The starting design is an antibody Fv for which modelling finds no reliable placement on its target, a bacterial antitoxin of the MqsA family from a type II toxin-antitoxin system.

The target sequence, which may be a single domain of the protein: MTCTTCKTGTYKSGTATVVLKKEDSTIIIKQVPAEICDQYGEYILSSGITKIVLEMADEAWRKGSEAEIRWFAA

The starting design: VH: EVQLQQSGAELVRPGASVKLSCKASGYSFGSYDMHWVKQTPVHGLEWIGAIFLPIGNIVYNQKFKGKATLTADISSTTAYMELRSLTSEDSAVYFCISQSLPFIEDYWGQGTTLTVSS VL: DIVMTQSPSSLAVSAGEKVTLSCKSSQSLFSSYTKKNYLAWYQQKPGLSPTLLIYWASTRASGVPDRFTGSGSGTDFTLTITSVQAEDLAVYYCKQDLDDFTFGGGTKLEIK

A model of the two together, with the target as the first chain:
């Protein structure tokens, strides 16, 4: 799939580290399945993976976590 | 009290573009997903795409790539959808939908009727 | 590209009757990550926006009457309305949101 940012790169399957911030809280989710641009290094997530990542972050925020590192598969 | 207020009905000519808006209130706009859906009698409810605001990810249904462009303005808590190169097939009611996590509740705007008439 | 198929396309029943609506997906809607089936049911009354009835296949949304029951898993899902009321006149849609959103074609319920 052609990269939407650089118009010349190609997305390849890989993993990304996603950082989500809300007020004083930072949640880091590692090894998230993603498509990675081979020229620019940007990543995109499918809507399904995005929903899972956001659900993980929301759970941490509801528990009052100020900082948390989670693995996508854990 | 989550509220999504969509812009008013539009009557436009074929070939034009239109930009529909969805003003959100009652929640932290930057923390939720914003989806757009098209409704017609023939095709029912069709998902156009979404902005996943917490990470800035934008995903389109392949059928609407090139037709729709989704944007958002965090400071005004408003999401936008621009539809280009309008045809009569674009005549529909368009809804914005805010979906909370973990996908327990969603909130629909009141809908915007778009009529494309020659 | 998950396809959602609803049946029947329409039906008419008398108030107080039980109705069963079917929704089938072309792929399993179960997520091994969250252990949920990503199937929702919506009610759309004439002239209004859809409202959520059921999410995760069987969980009633806030404020939804007990007569609405969702069941099923994987690819086969059912919405049951026990003792249908006049106010239940609507089109009912199923939606998957495991990957993107995909809606079924809807079931039109009329009260005779």
């Amino acid at each position: 799939m052609t990269c939407t940012t650089c118009k010349t790169g190609t997305y390849k399957s890989g993993t990304a580290t996603v950082v989500l911030k809300k007020e004083d809280s930072t949640i880091i989710i590692k090894q998230v399945p993603a498509e990675i641009c081979d020229q620019y290094g940007e990543y995109i997530l499918s809507s399904g993976i995005t929903k899972i990542v956001l659900e993980m972050a929301d759970e941490a925020w509801r528990k009052g976590s100020e900082a948390e590192i989670r693995w996508f598969a854990a | 009290e989550v509220q999504l207020q969509q812009s008013g009905a539009e009557l436009v000519r074929p070939g034009a573009s239109v930009k529909l808006s969805c003003k959100a209130s009652g929640y932290s706009f930057g923390s939720y997903d914003m989806h757009w859906v098209k409704q017609t009698p023939v095709h029912g409810l069709e998902w156009i795409g979404a902005i996943f605001l917490p990470i800035g990810n934008i995903v389109y249904n392949q059928k609407f790539k090139g037709k729709a462009t989704l944007t958002a303005d965090i400071s005004s808590t408003t999401a936008y959808m621009e539809l280009r190169s309008l045809t009569s097939e674009d005549s529909a009611v368009y809804f914005c939908i805010s979906q909370s996590l973990p996908f327990i509740e969603d909130y629909w705007g009141q809908g915007t009727t778009l009529t494309v008439s020659s | 590209d998950i396809v959602m198929t609803q049946s029947p396309s329409s039906l008419a029943v008398s108030a107080g009757e039980k109705v069963t609506l079917s929704c089938k997906s072309s792929q399993s809607l179960f997520s091994s990550y969250t252990k949920k089936n990503y199937l929702a049911w919506y009610q759309q009354k004439p002239g209004l926006s859809p409202t959520l009835l059921i999410y995760w296949a069987s969980t009633r949304a806030s404020g939804v009457p007990d007569r609405f029951t969702g069941s099923g898993s994987g690819t086969d899902f059912t919405l049951t309305i026990t003792s249908v009321q006049a106010e239940d006149l609507a089109v009912y849609y199923c939606k998957q949101d495991l990957d993107d959103f995909t809606f079924g074609g809807g079931t039109k319920l009329e009260i005779k």

All structures here are computed rather than measured, as is every verdict on whether binding gains, loses or holds steady. Residues are numbered sequentially along each chain, not by an antibody convention. Each round makes substitutions in the best design so far, called the template, and is compared with it.

The first round pairs heavy-chain S31D with light-chain F101I, and predicted affinity rises. The antibody now settles into a definite pose. Heavy-chain D31, in CDR-H1, grazes target K22, while light-chain I101, in CDR-L3, just reaches target K51. An aspartate near a lysine may offer some attraction, and a smaller side chain may make room for the target, but both contacts are faint and neither substitution can be credited alone. Both enter the template.

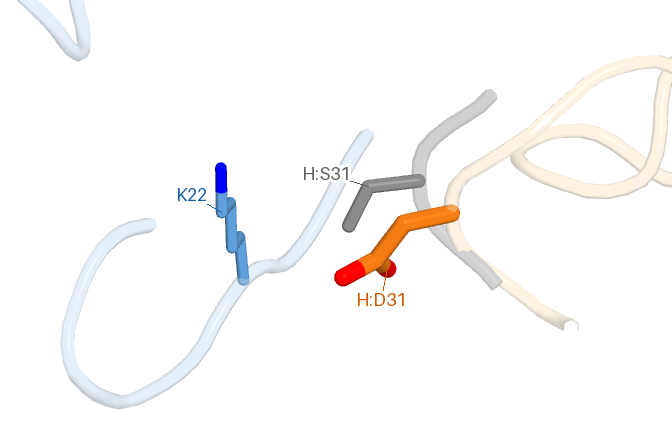
Heavy-chain S31D beside target K22, with the old side chain in gray, the new one in orange and the target in blue. Dashes in these pictures mark polar contacts in a single prediction; the text follows the consensus of the predictions, so the two can differ.

Round two combines heavy-chain F52H and L101Y, and predicted binding is weaker. In the template, heavy-chain F52 of CDR-H2 rests against target S47, T50 and L54, and heavy-chain L101 of CDR-H3 lies against target L54 and D58, all along one helix. After the substitutions, the pose becomes uncertain. Both new side chains are more polar and differently shaped, which may spoil the fit around target L54, though their effects cannot be separated. Neither is kept.

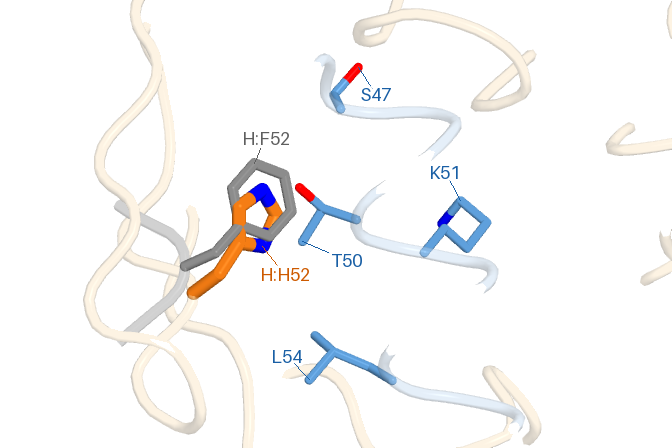
Heavy-chain F52H with target S47, T50, K51 and L54.

With heavy-chain P54L in round three, predicted binding is stronger. The proline in CDR-H2 touched only the target's own L54. The leucine preserves that contact and also reaches target W61, further along the same helix face. A longer aliphatic side chain can cover both a leucine and a tryptophan ring, so the gain plausibly comes from burying more nonpolar surface. P54L is carried forward.

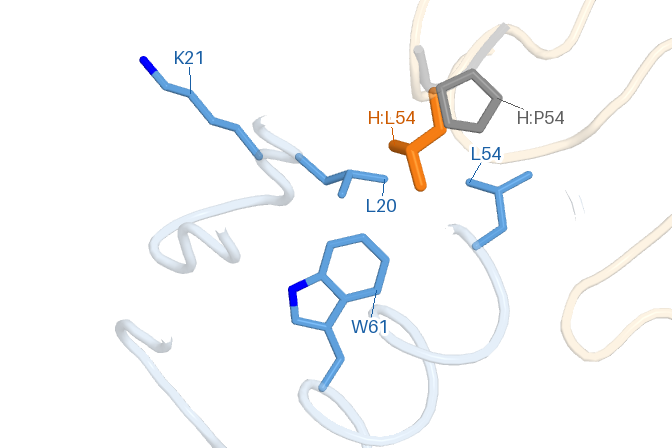
Heavy-chain P54L among target L20, K21, L54 and W61.

Round four tries heavy-chain F52H together with I55V, and predicted affinity falls. Heavy-chain H52 lies against target T50 and L54, as the phenylalanine did. Heavy-chain V55 retains the isoleucine's contact with target L20 and adds target L54, while light-chain Y38 comes against target K51. The contacts alone do not explain the loss. A polar imidazole may be a poorer partner for leucine than a phenyl ring is, but this pair does not isolate that effect. The template stays as it was.

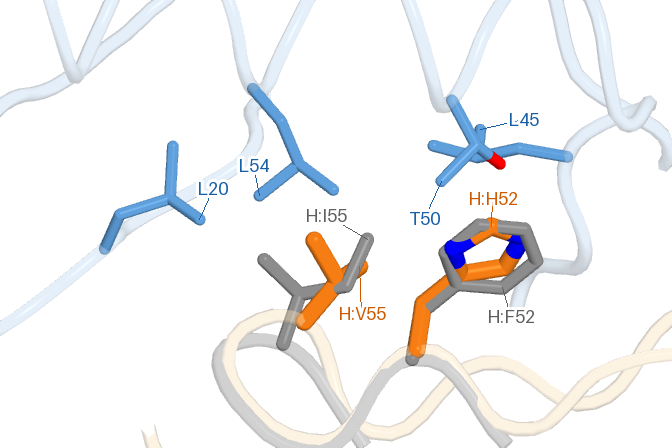
Heavy-chain I55V and F52H with target L20, L45, T50 and L54.

Heavy-chain L101D, in round five, gives weaker predicted binding. The leucine's packing against target L54 and D58 is replaced by a carboxylate close to that of D58, and heavy-chain F103 loses contact with target E55. Trading a nonpolar contact for repulsion between like charges is the likely cost. The leucine remains.

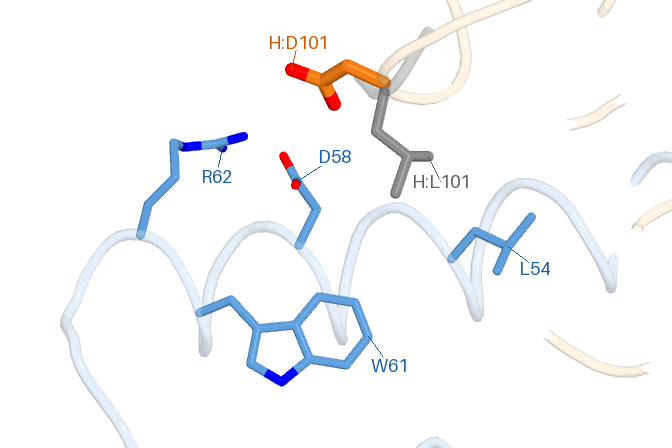
Heavy-chain L101D with target L54, D58, W61 and R62.

Round six brings heavy-chain S28N and light-chain T34S, and predicted affinity rises. Heavy-chain position 28 has no consistent contact before or after, and light-chain position 34 only brushes target E55 in either form. The new contacts appear next door in CDR-L1, where light-chain Y33 now leans on target E55 and hydrogen-bonds to target E59. Removing the threonine's methyl group may let the loop settle differently, although the heavy-chain substitution could also contribute. Both join the template.

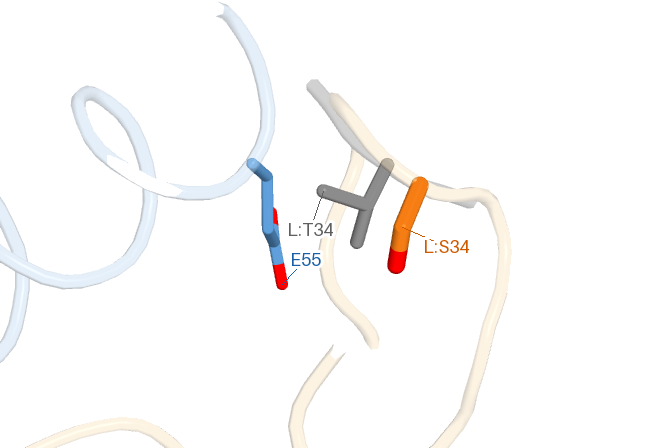
Light-chain T34S near target E55.

In round seven, heavy-chain L101K makes predicted binding weaker. A lysine might seem a natural partner for target D58, yet it forms no lasting contact, giving up the leucine's hold on target L54 and D58. Heavy-chain F103 and light-chain Y33 also stop packing against target E55. Since both aspartate and lysine fare worse, the position appears to value packing over charge, perhaps because a charged group is costly to withdraw from water. The substitution is dropped.

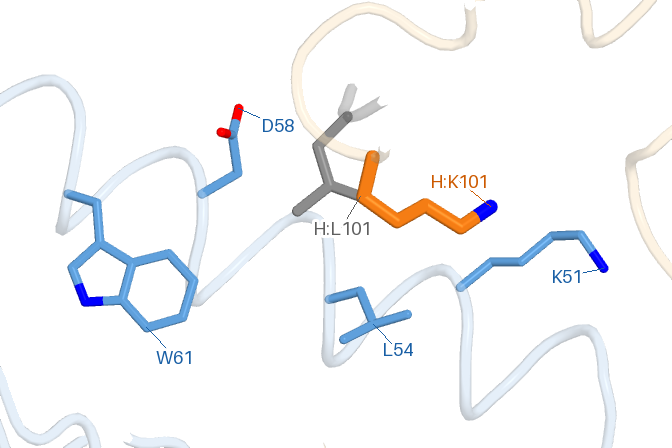
Heavy-chain L101K with target K51, L54, D58 and W61.

Round eight couples heavy-chain N57Y with light-chain D100L, and predicted affinity falls sharply. Heavy-chain N57 had hydrogen-bonded to target T50 and the backbone of target L45, and light-chain D100 to target S47. With both replaced, the model no longer places the antibody with confidence. Short polar side chains seem suited to this spot, where a target loop enters the helix: tyrosine is much bulkier, and a leucine side chain cannot hydrogen-bond. Each substitution's share of the loss is unknown, and both are discarded.

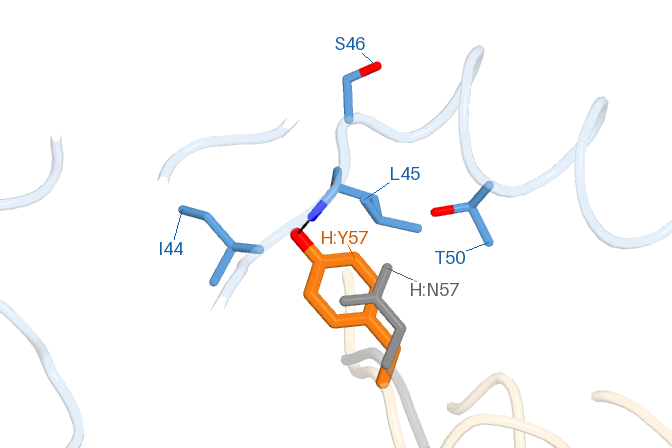
Heavy-chain N57Y with target I44, L45, S46 and T50.

Heavy-chain F103S follows in round nine, with weaker predicted binding. The phenylalanine in CDR-H3 spanned target K51, L54 and E55, whereas serine holds no stable contact. Light-chain Y33 loses its packing with target E55 and its bond to E59, and heavy-chain I55 leaves target V18. A new backbone hydrogen bond between light-chain D100 and target S47 does not compensate. Lysine and glutamate have nonpolar stems, and a broad ring probably covers these along with the leucine. The template keeps its phenylalanine.

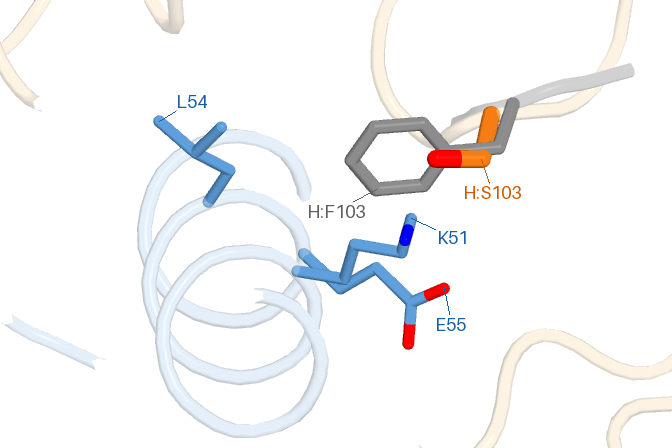
Heavy-chain F103S facing target K51, L54 and E55.

Round ten tests heavy-chain L101H, and predicted affinity is about unchanged. Histidine still meets target L54, and the contact with target D58 passes to neighbouring heavy-chain P102. A backbone hydrogen bond between light-chain D97 and target K51 disappears. Histidine is mostly uncharged near neutral pH, which may let it preserve packing where aspartate and lysine could not. With no clear gain, it is not adopted.

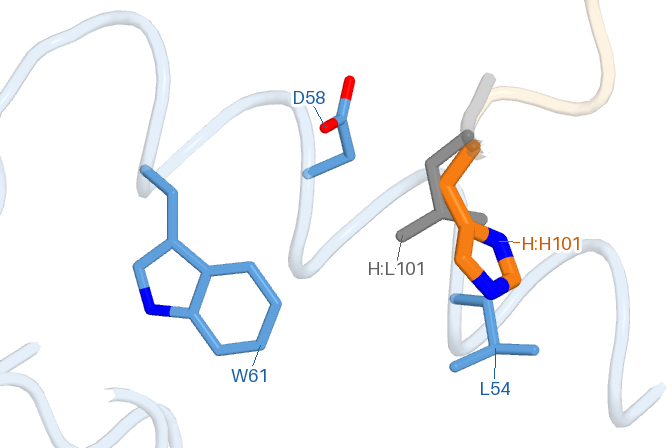
Heavy-chain L101H with target L54, D58 and W61.

Light-chain D97A, in round eleven, leaves predicted binding much the same. The aspartate in CDR-L3 engaged target K51 through a salt bridge, a backbone hydrogen bond and packing, while alanine scarcely reaches it. The contacts would suggest a loss. One possible explanation is that the salt bridge only just repays the cost of stripping water from its two charges. The template retains the aspartate.

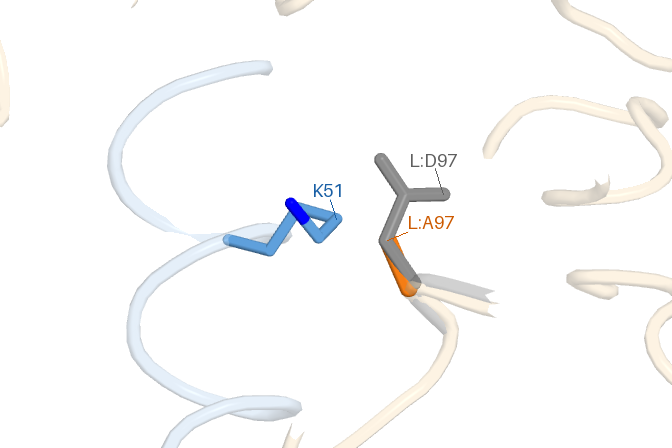
Light-chain D97A beside target K51.

Round twelve makes light-chain S34N, and predicted affinity holds roughly level. Like serine, asparagine only skims target E55. Exchanging small polar residues at the rim of the interface apparently matters little here, and the serine stays.

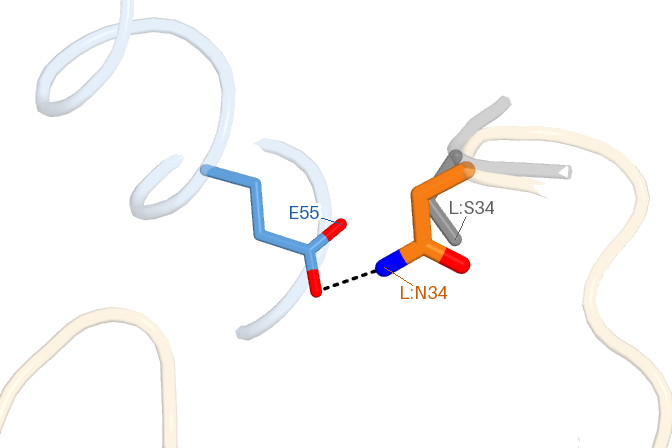
Light-chain S34N near target E55.

With heavy-chain N57E in round thirteen, predicted binding is far weaker. The hydrogen bonds to target T50 and the L45 backbone vanish, leaving glancing contacts with target Y43, I44 and L45. Light-chain D99 and D100 gain hydrogen bonds to target S47, but packing is lost between heavy-chain I55 and target V18, and between light-chain Y33 and target E55. Asparagine's amide can both donate and accept hydrogen bonds, whereas glutamate's longer, charged side chain can only accept. This single substitution suggests that the site needs the amide's reach and chemistry, and the asparagine is retained.

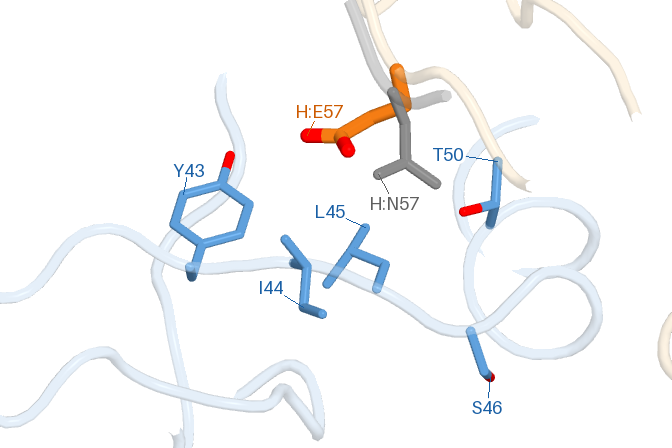
Heavy-chain N57E with target Y43, I44, L45, S46 and T50.

Round fourteen takes heavy-chain I55V on its own, and predicted affinity rises. The isoleucine lay against V18 and L20 on a target strand, while the valine, one carbon smaller, sits against target L54 on the helix. It may fit more snugly into the nonpolar cluster already gathered there. The result also points to F52H as the probable liability in round four, although the template has changed since then. I55V is carried forward.

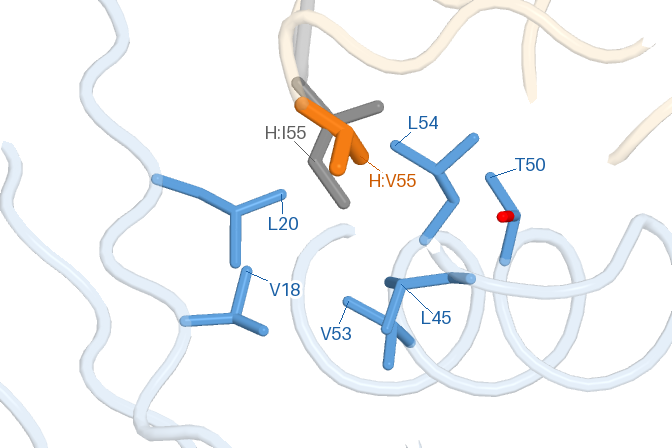
Heavy-chain I55V among target V18, L20, L45, T50, V53 and L54.

In round fifteen, heavy-chain F103E yields weaker predicted binding. The ring's contacts with target K51, L54 and E55 are gone, the glutamate finds no steady partner, and heavy-chain L101 parts from target D58. The acidic helix surface may repel glutamate, but neutral serine also did worse here, so loss of the large nonpolar ring is the simpler shared explanation. The template is unaltered.

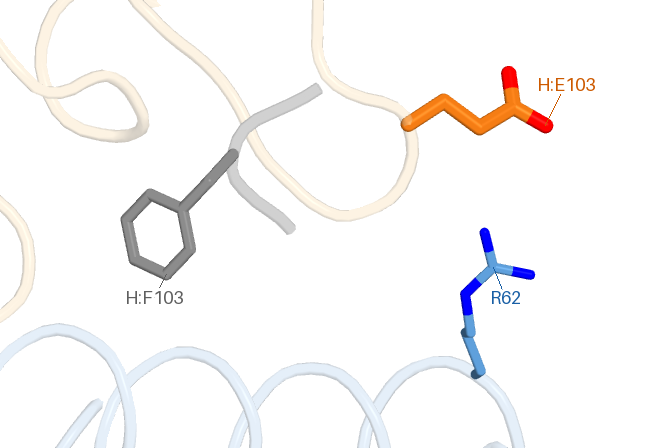
Heavy-chain F103E with target R62, the old binder laid onto the new pose.

Round sixteen combines heavy-chain F52L and light-chain Y38F, and predicted affinity falls steeply. Heavy-chain L52 keeps target T50 but misses target L54. Light-chain F38 stays against target K51 but loses both the tyrosine's packing and its hydrogen bond with target E55. Elsewhere, heavy-chain N57 loses its packing with target L45 and its bond to T50, and light-chain D99 its bond to the target G48 backbone, though light-chain D100 gains a backbone bond to target S47. The missing heavy-chain ring, the missing light-chain hydroxyl or both may unsettle the wider interface. Neither substitution is kept.

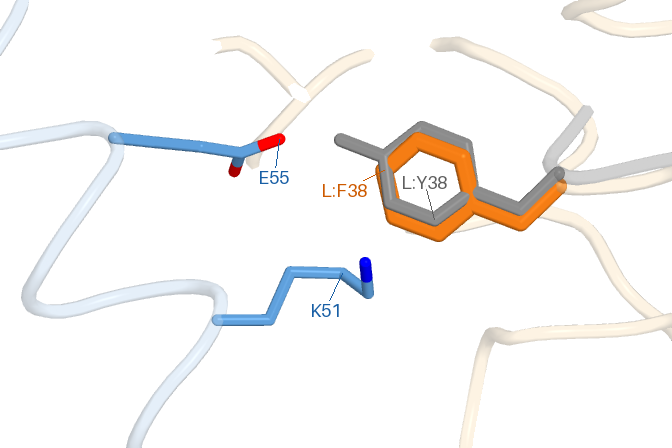
Light-chain Y38F with target K51 and E55.

Heavy-chain I104T and light-chain K36R, in round seventeen, produce no appreciable change in predicted binding. Neither position engages the target consistently before or after, which fits the outcome, and the template stands.

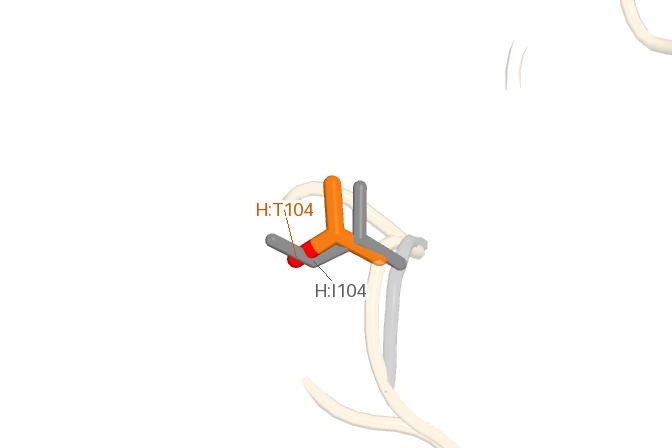
Heavy-chain I104T, with no target residue near enough to draw.

Round eighteen makes heavy-chain I104T alone, and predicted affinity again stays about level. Although it adjoins heavy-chain F103 in CDR-H3, this position has no persistent target contact as either isoleucine or threonine. Belonging to a binding loop does not by itself put a side chain in the interface. The substitution is not adopted.

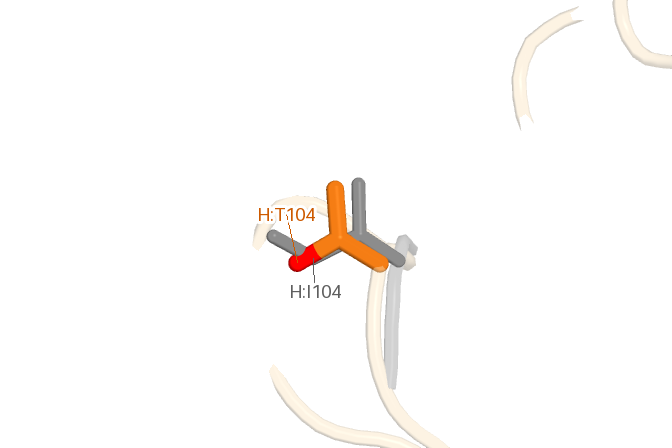
Heavy-chain I104T as a single substitution, with no target residue within drawing range.

The best design overall is the template from round fourteen, carrying heavy-chain S28N, S31D, P54L and I55V with light-chain T34S and F101I. Its predicted binding is far stronger than that of the starting design, and its interface is modelled with moderate confidence.

The final design: VH: EVQLQQSGAELVRPGASVKLSCKASGYNFGDYDMHWVKQTPVHGLEWIGAIFLLVGNIVYNQKFKGKATLTADISSTTAYMELRSLTSEDSAVYFCISQSLPFIEDYWGQGTTLTVSS VL: DIVMTQSPSSLAVSAGEKVTLSCKSSQSLFSSYSKKNYLAWYQQKPGLSPTLLIYWASTRASGVPDRFTGSGSGTDFTLTITSVQAEDLAVYYCKQDLDDITFGGGTKLEIK

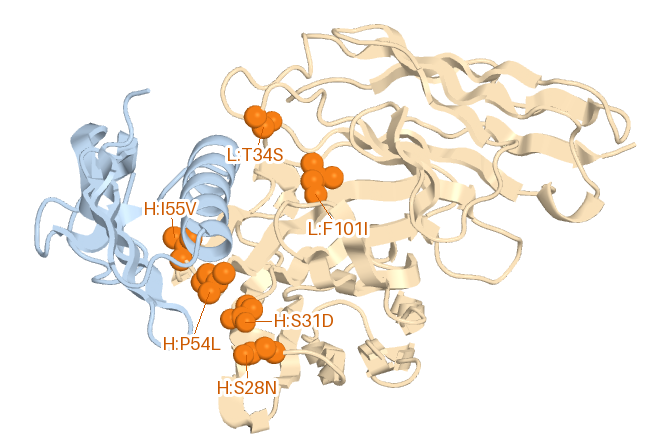
The whole final complex, with the target in pale blue, the binder in pale orange and the side chains that differ from the start as orange spheres.

Against this target, the predictions favor a nonpolar cluster around L54 of the target helix. The heavy chain supplies it with aromatic rings at F52 and F103, a leucine at 54 that extends to target W61, a compact valine at 55, and leucine at 101, where histidine is tolerated. The case for heavy-chain F52 is less direct, as it was only replaced in paired substitutions. Where the helix begins, the predictions strongly favor the short, neutral amide of heavy-chain N57, bonded to target T50 and the L45 backbone.

Around that core, the modelled interface is more polar. Light-chain Y38 hydrogen-bonds to target E55, and light-chain Y33 lies across target I52, E55, M56 and E59 while bonding to E59 and R70, roles that suit tyrosine's ring and hydroxyl. Light-chain D99 and D100 bond to the target's G48 backbone and S47, respectively, and heavy-chain D31 rests on target K22, though no round isolates these contributions. Light-chain D97 can give up its salt bridge at little predicted cost, and light-chain 34 and 36 and heavy-chain 104 accept the modest changes tried. The predictions disfavor a charge of either sign at heavy-chain 101, a small polar or acidic residue at heavy-chain 103, a longer, charged side chain at heavy-chain 57, and probably any loss of the phenyl ring at heavy-chain 52.